# A nanobody against a DUF3223 protein

The target is a DUF3223 domain-containing protein from Betaproteobacteria. Its site combines a helix face, the preceding loop, and a second loop that leads into a strand and offers exposed backbone. All structures and binding effects described here are computed, not measured.

Target sequence: MGRAISITLGAHLFKIKYDLIRFIREVVDRYQVGDYLNAEDTRFCMTLFESHSNYPDKLAPGVARIQLLIQEKGSRGFQIHKLDGTSGNISWTDCVNNRE

Starting nanobody: QVQLVESGGGLVQAGDSLTLSCAASGRTSNIFANGWFRQHPGKEREFVASIEWDNGLTYYADSVKGRFTISRDDVKNMVYLQMNSLKPEDTAVYYCAAVVLSDGTRRDNYKIYWGQGTQVTVSS

Predicted structure:
């Protein structure tokens, strides 16, 4: 059981979780593996990542850019590249589920 | 194109405070984040502090946490680094940086712009 929760991410309002998931998948589908997200999609993802269970530490010491890569289980997901030259994976599924 | 100019460096005593300023000009609307980095003599440039423009979130290197504060003035296109309780090990050239996501290709849509650097020297 869950409540419908309105979510504003950037210029987008999502009235139910399914619409948010569909939009994220559309973002992912715009890119090939290895592509970096454009500025608009990067800004969207940054607002989405505010819902991550380890926010803000997951993003430390700051995001420079976001890349679409293959995750450990073979799904397509986001790699964040950080200002100190390090990188790491970030789960958008965690971001969606942590909003409950 | 973004141009960055640092100011405010100088010679100070251990324990003093100093404020660095970074003026941004050009196509500043595309800046995604600003940062301060420093380079000690003979060492690689290292991260000091950053601020993200959209959410205002700040990050600090462990060596400066609690002593340094990054801030910005969006109207003046200024970024500041307030440095308190300075130590001799803070001696370095300090660089302002701006991260810009460009409208280039999806394989090359990222650029960091750097200022010229400003020397901070902290004597014991």
């Amino acid at each position: 059981m869950g409540r419908a929760i309105s979510i504003t991410l950037g210029a987008h309002l999502f009235k139910i979780k399914y619409d948010l998931i569909r939009f994220i998948r559309e973002v992912v589908d715009r890119y090939q593996v290895g592509d970096y997200l454009n500025a608009e999609d990067t800004r969207f993802c940054m607002t989405l990542f505010e819902s991550h269970s380890n926010y803000p530490d997951k993003l430390a010491p700051g995001v420079a850019r976001i890349q679409l890569l293959i995750q450990e289980k073979g799904s397509r997901g986001f790699q964040i590249h950080k200002l100190d030259g390090t990188s790491g994976n970030i789960s958008w599924t965690d971001c969606v589920n942590n909003r409950e | 194109q973004v141009q960055l100019v640092e100011s405010g460096g100088g010679l100070v005593q251990a324990g003093d405070s100093l404020t660095l300023s970074c003026a941004a000009s050009g196509r500043t609307s595309n800046i995604f984040a600003n940062g301060w980095f420093r380079q000690h003599p003979g060492k690689e440039r290292e991260f000091v502090a950053s601020i993200e423009w959209d959410n205002g979130l700040t990050y600090y290197a462990d060596s400066v946490k609690g002593r340094f504060t990054i801030s910005r003035d969006d109207v003046k296109n200024m970024v500041y680094l307030q440095m308190n309780s300075l130590k001799p090990e803070d001696t370095a050239v300090y660089y302002c940086a701006a991260v810009v996501l460009s409208d280039g290709t999806r394989r090359d849509n990222y650029k960091i712009y750097w200022g010229q650097g400003t020397q901070v020297t902290v004597s014991s």

Numbering is sequential along each chain and follows no antibody scheme. Residues belong to the nanobody unless marked as the target's. Each design is compared with the parent sequence, the best one so far.

## CDR2 and CDR3 along the target backbone

The first design is N30->D/E52->V. N30 grazes target R43, and E52 in CDR2 hydrogen-bonds to the backbone of target V63. Predicted binding is greatly reduced, with no reliable pose. Valine's side chain cannot hydrogen-bond, which may matter, but the new charge at position 30 could also contribute.

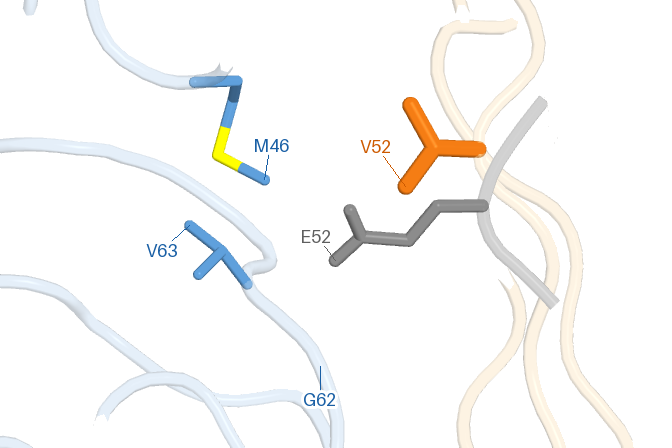
E52->V near target M46, G62 and V63, with the old side chain gray, the new one orange and target residues blue. In every panel, a dashed line is a polar contact in that particular model; the description keeps to bonds found in a majority of the models.

In S50->D/R106->K/Y110->S, the original S50 hydrogen-bonds to the backbone of target P61. In CDR3, R106 bonds to the backbone of target R30 and Y36 and rests against target Y31 and D35, while Y110 covers target A64 and R65. The design comes out behind in the prediction, its placement uncertain. Aspartate may be a poor partner for a backbone carbonyl.

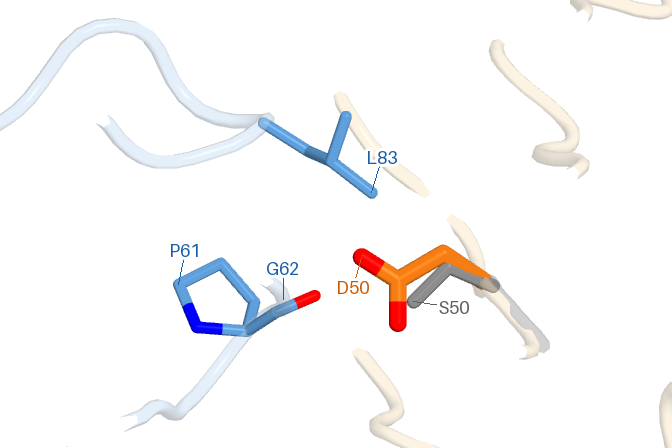
S50->D overlaid on the parent pose, with target P61, G62 and L83.

S50->M/R106->F/Y110->D changes the same contacts with different chemistry. Predicted binding is sharply reduced, and no dependable pose emerges. Methionine may crowd the space serine occupies, and aspartate lacks tyrosine's broad packing surface.

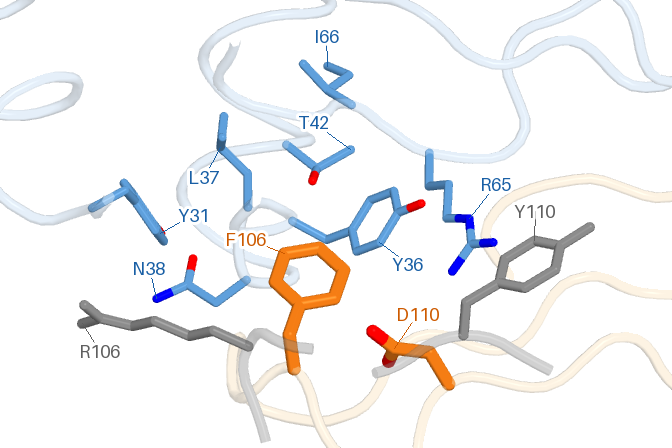
R106->F/Y110->D on the parent pose, near target Y31, Y36 and R65.

F32->L/S50->V/L101->M/N109->S again replaces the serine at target P61. F32 lies against target T42, M46 and V63, L101 against target A39 and T42, and N109 bonds to the backbone of target L37. This one falls far behind in the prediction. With no trustworthy pose, the loss of side-chain hydrogen bonds is only a plausible cause.

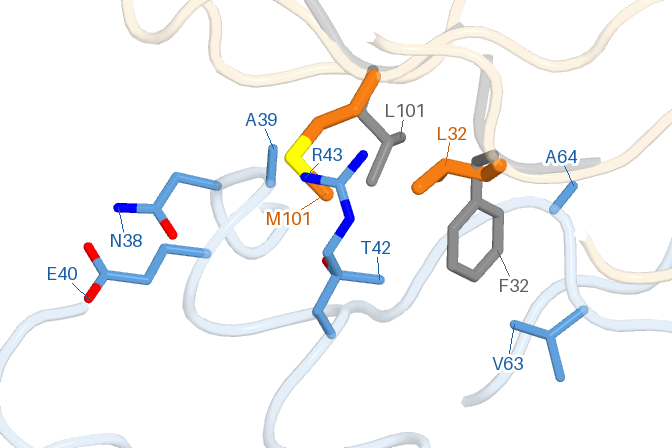
F32->L/L101->M on the parent pose, near target A39, T42 and V63.

S50->A/N109->D/Y110->R alters the side chains bonded to target P61 and L37, and the ring over target A64 and R65. Predicted binding is reduced, and the new contacts are uncertain. Alanine and aspartate both give up a hydrogen-bond donor, and arginine might repel target R65.

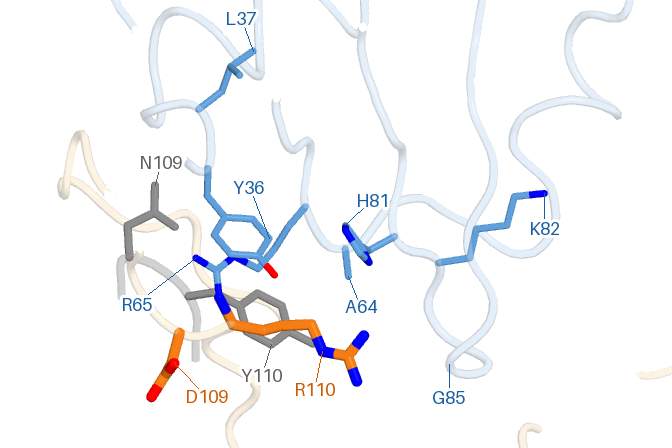
N109->D/Y110->R near target L37, A64 and R65.

Next is I31->V/R106->S/R107->D/Y110->V. I31 brushes target R43, while R107 contacts target G34 and forms a salt bridge with target D35. R106 and Y110 sit on the target's first loop and strand. The prediction puts this design far behind, without a settled pose. An acid facing target D35 is one possible liability.

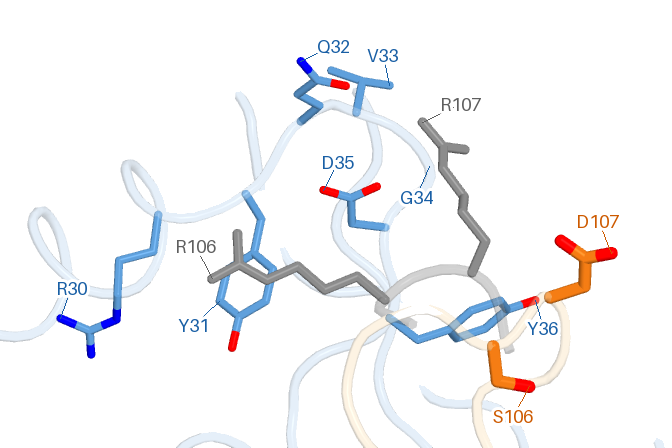
R106->S/R107->D on the parent pose, near target Y31, G34, D35 and Y36.

## The aromatic contacts

F32->Y/Y59->R/R106->M/R107->G replaces both arginines near target D35, the phenylalanine on the helix, and Y59, whose ring lies along target L59 through G62. Predicted binding is strongly reduced. The complex cannot be placed reliably, though a flat ring plausibly suits that stretch better than a flexible, charged chain.

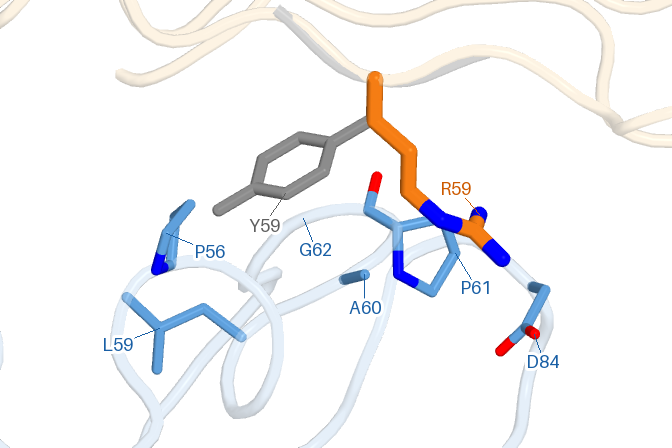
Y59->R on the parent pose, near target L59, A60, P61 and G62.

F32->Y/Y59->D/L101->P/Y110->F changes those two rings again, along with L101 on the target helix and Y110 on the strand. It comes out far behind in the prediction, with no credible pose. Losing the Y59 ring may contribute, as may proline's restriction of the CDR3 backbone.

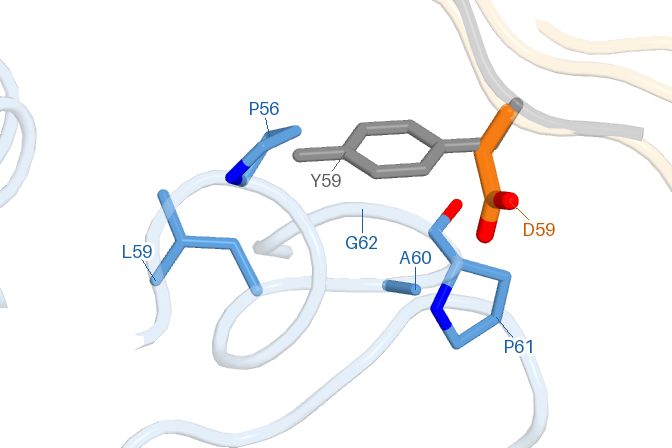
Y59->D on the parent pose, beside target P56 and L59 through G62.

## CDR1 and the CDR3 loop

In A33->L/D103->S/R107->P, neither A33 nor D103 starts with a steady contact, while R107 engages target G34 and D35. Predicted binding is improved, and this becomes the parent sequence.

L33 now reaches target G62 and L83, and S103 skims target N38. P107 rests on target Y36, with a backbone hydrogen bond to target R65. Elsewhere, framework F47 gains target L83 and N55 bonds to target E50 and Y55, while E52 loses its bond to target V63 and R106 leaves target R30 and Y31. Added hydrophobic packing and a stiffer CDR3 may outweigh those losses, though no single substitution can be credited.

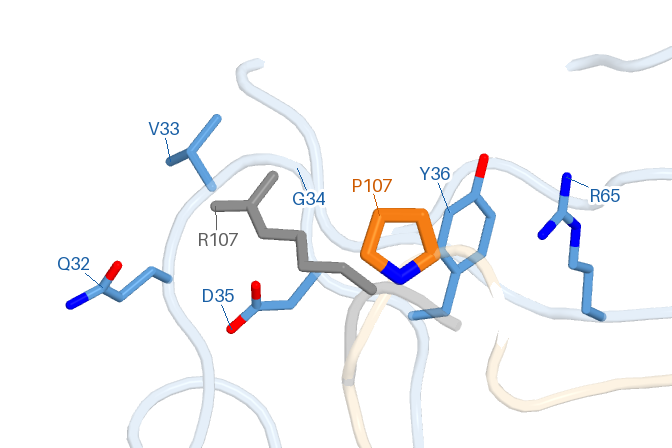
R107->P near target G34, D35, Y36 and R65.

F32->L/L33->V/N34->V/P107->R shrinks F32, now on target T42 and M46, and L33, on target G62 and L83. It also changes the noncontacting N34 and reverts the proline beside target Y36. Predicted binding is reduced. L32 shifts to target A64, V33 keeps only target L83, and V34 makes no steady contact. R107 regains its salt bridge, but F47 loses target L83 and T105 loses target Y31 and Y36. The charge pair apparently does not compensate.

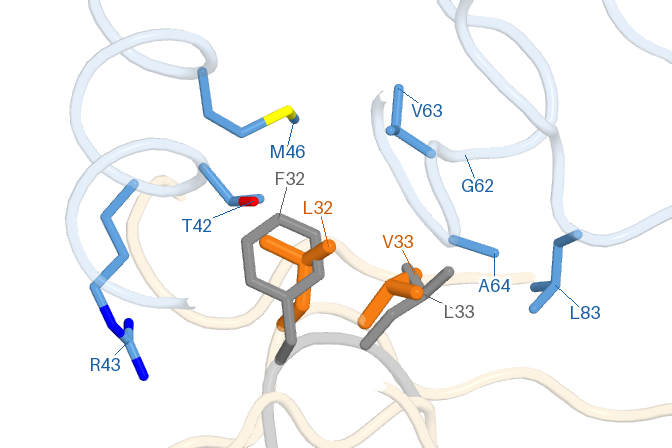
F32->L/L33->V near target T42, M46, G62, A64 and L83.

I31->D/T105->I concerns a light contact with target R43 and a threonine that leans on target Y31 and pairs backbones with target Y36. The design comes out behind in the prediction. D31 gains a backbone hydrogen bond to target R43, but I105 disengages and P107 loses its contacts too. The larger, nonpolar isoleucine may unseat this part of CDR3.

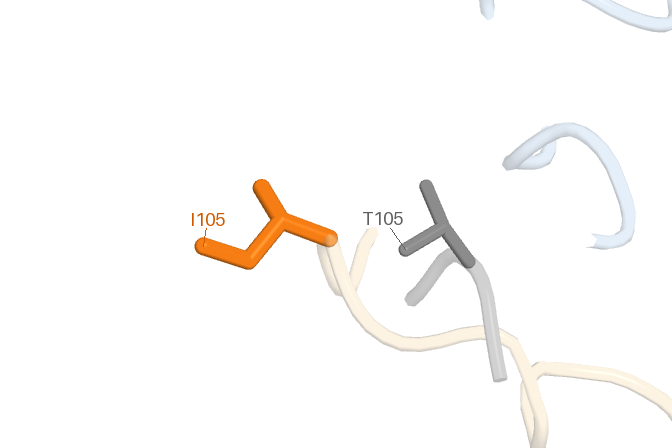
T105->I, with the parent nanobody overlaid on the new pose.

## CDR2 and the helix face

Before E52->Q/N55->G/S102->T/R106->G, E52 only grazes target M46 and L59, and R106 grazes target Y36. N55 bonds to target E50 and Y55, and S102 pairs backbones with target A39. This design comes out ahead in the prediction, and all four substitutions carry forward.

Q52 lies against target M46 and bonds to the backbone of target V63. G55 gives up the asparagine's bonds, T102 keeps the backbone pairing, and G106 remains peripheral. F32 gains target A64 and Y59 bonds to the backbone of target P56, although P107 leaves target Y36. A neutral amide, able to donate hydrogen bonds, may suit position 52 better than a carboxylate.

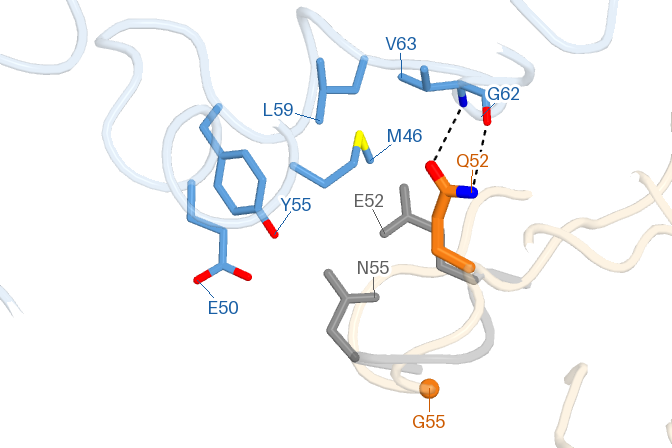
E52->Q/N55->G near target M46, E50, Y55 and V63.

Q52->F/L101->M/T102->G replaces that glutamine, the leucine on target A39 and T42, and the threonine paired with target A39. Predicted binding is greatly reduced. F52 meets target M46 and V63 without a hydrogen bond, M101 extends to target R65, and G102 loses the backbone pairing. F32 and V99 leave target A64, and F37 leaves target L83. Extra bulk seems a poor exchange for those hydrogen bonds.

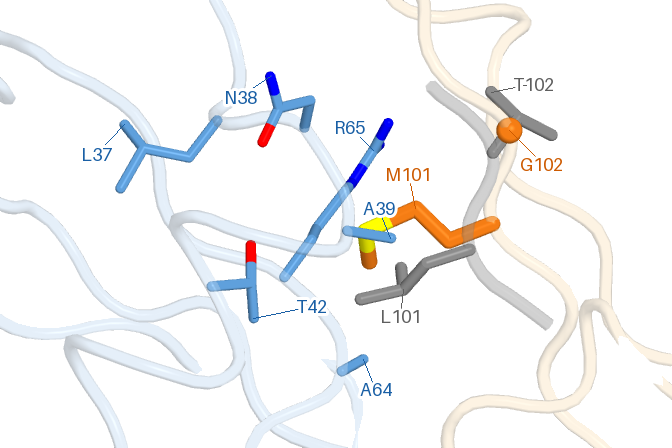
L101->M/T102->G near target N38, A39, T42 and R65.

In D54->V/L57->S, the aspartate, originally paired with target R43, has no steady contact by now, and L57 rests on target Y55 and P56. Predicted binding is improved, giving a new parent sequence. V54 settles against target R43, M46 and T47, while S57 only brushes the leucine's partners. N30 and G55 gain backbone hydrogen bonds to target R43 and E50 respectively, and Q52 adds packing with target V63. Valine probably suits this helix surface, although the smaller serine may also help CDR2 settle.

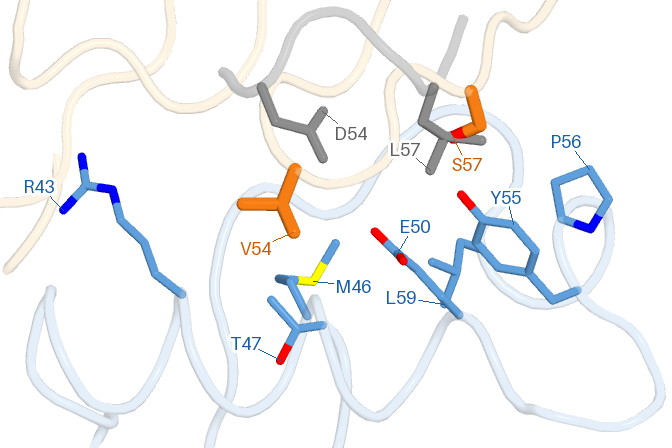
D54->V/L57->S near target R43, M46, T47, Y55 and P56.

## Around the target's second loop and strand

N30->E/Y59->V/L101->Y/N109->L changes the residues bonded to target R43 and L37, the ring along target P56 and L59 through G62, and the leucine on the helix. It falls far behind in the prediction, with no reliable pose. Valine may cover too little of the loop, but no new contacts are available to confirm this.

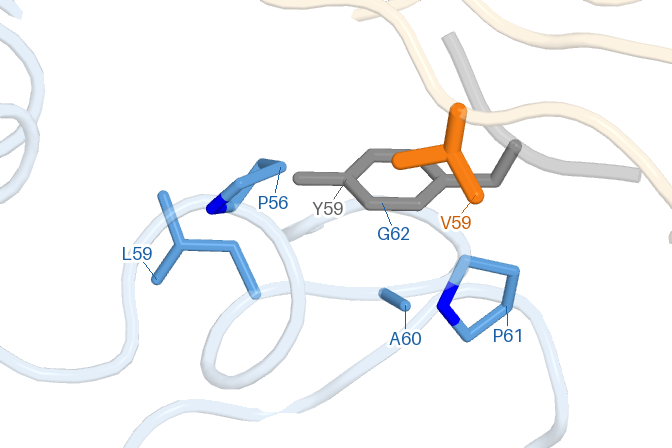
Y59->V beside target P56, L59, A60, P61 and G62.

For F32->N/W53->S/D108->G, the parent's F32 spans target T42, R43, M46, V63 and A64. W53 has no steady partner, and D108 skims target R65. Predicted binding is essentially unchanged, so the parent sequence stays. N32 bonds to the backbone of target V63 and A64, while S53 and G108 make no steady contact. N109 gains a bond to target R65, and N30 loses its bond to target R43. Polar contacts may be standing in for aromatic packing.

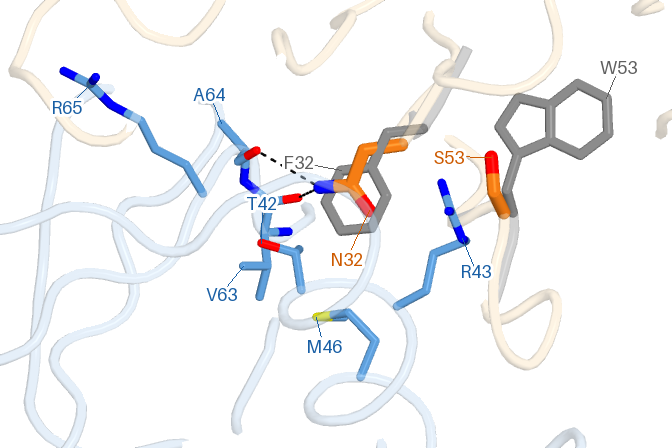
F32->N/W53->S near target T42, M46, V63 and A64.

L33->I/Q52->N/S57->P involves the leucine on target G62 and L83, the glutamine on target M46 and V63, and the serine grazing target Y55 and P56. Predicted binding is sharply reduced. I33 and P57 keep the same partners, but N52 loses target V63 and scarcely reaches target M46. F32 loses target V63 and A64, and V54 loses target R43. Asparagine is probably too short, and proline may also distort CDR2.

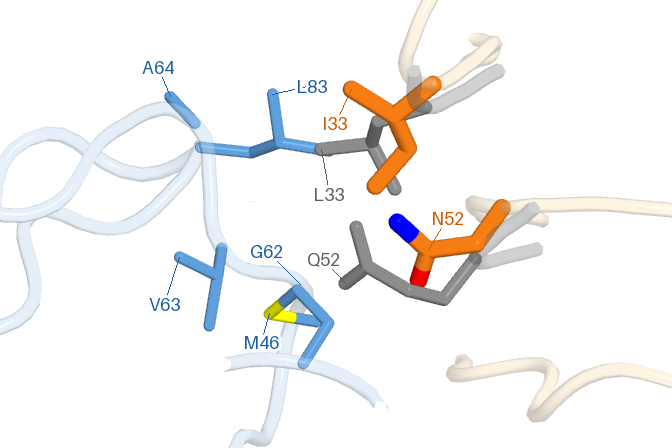
L33->I/Q52->N near target M46, G62, V63 and L83.

## The whole interface

The best design carries A33->L/E52->Q/D54->V/N55->G/L57->S/S102->T/D103->S/R106->G/R107->P. It comes out far ahead of the start in the prediction, with a confidently modelled interface.

Final nanobody: QVQLVESGGGLVQAGDSLTLSCAASGRTSNIFLNGWFRQHPGKEREFVASIQWVGGSTYYADSVKGRFTISRDDVKNMVYLQMNSLKPEDTAVYYCAAVVLTSGTGPDNYKIYWGQGTQVTVSS

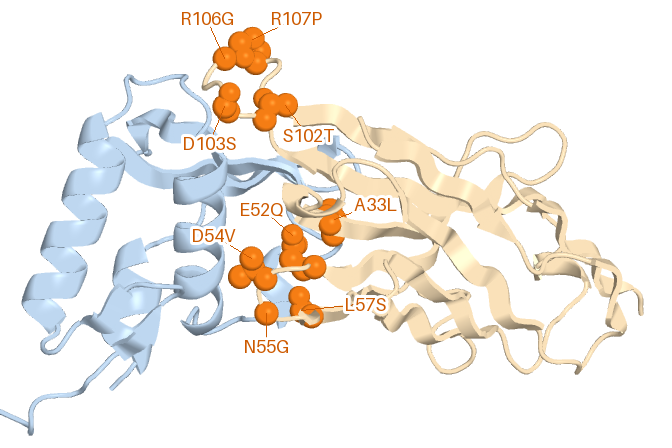
The final complex, with the target pale blue, the nanobody pale orange and substituted side chains as orange spheres.

The predictions favor nonpolar packing combined with hydrogen bonds to the target's backbone. L33, F37 and F47 gather around target L83, V54 and L101 cover the helix, and the rings of Y59 and Y110 lie on the second loop and strand. Position 32 holds phenylalanine, though asparagine appears tolerable. Neutral donors of suitable length, S50, Q52 and N109, meet the backbone of target P61, V63 and L37 respectively, while T105 and P107 attach CDR3 through their own backbone.

The starting salt bridges appear dispensable. The predictions disfavor designs that replace S50 or Y59, shorten Q52 or remove its amide, or disturb L101, T105, N109 or Y110. Because every design changes several residues together, each of these preferences remains an inference.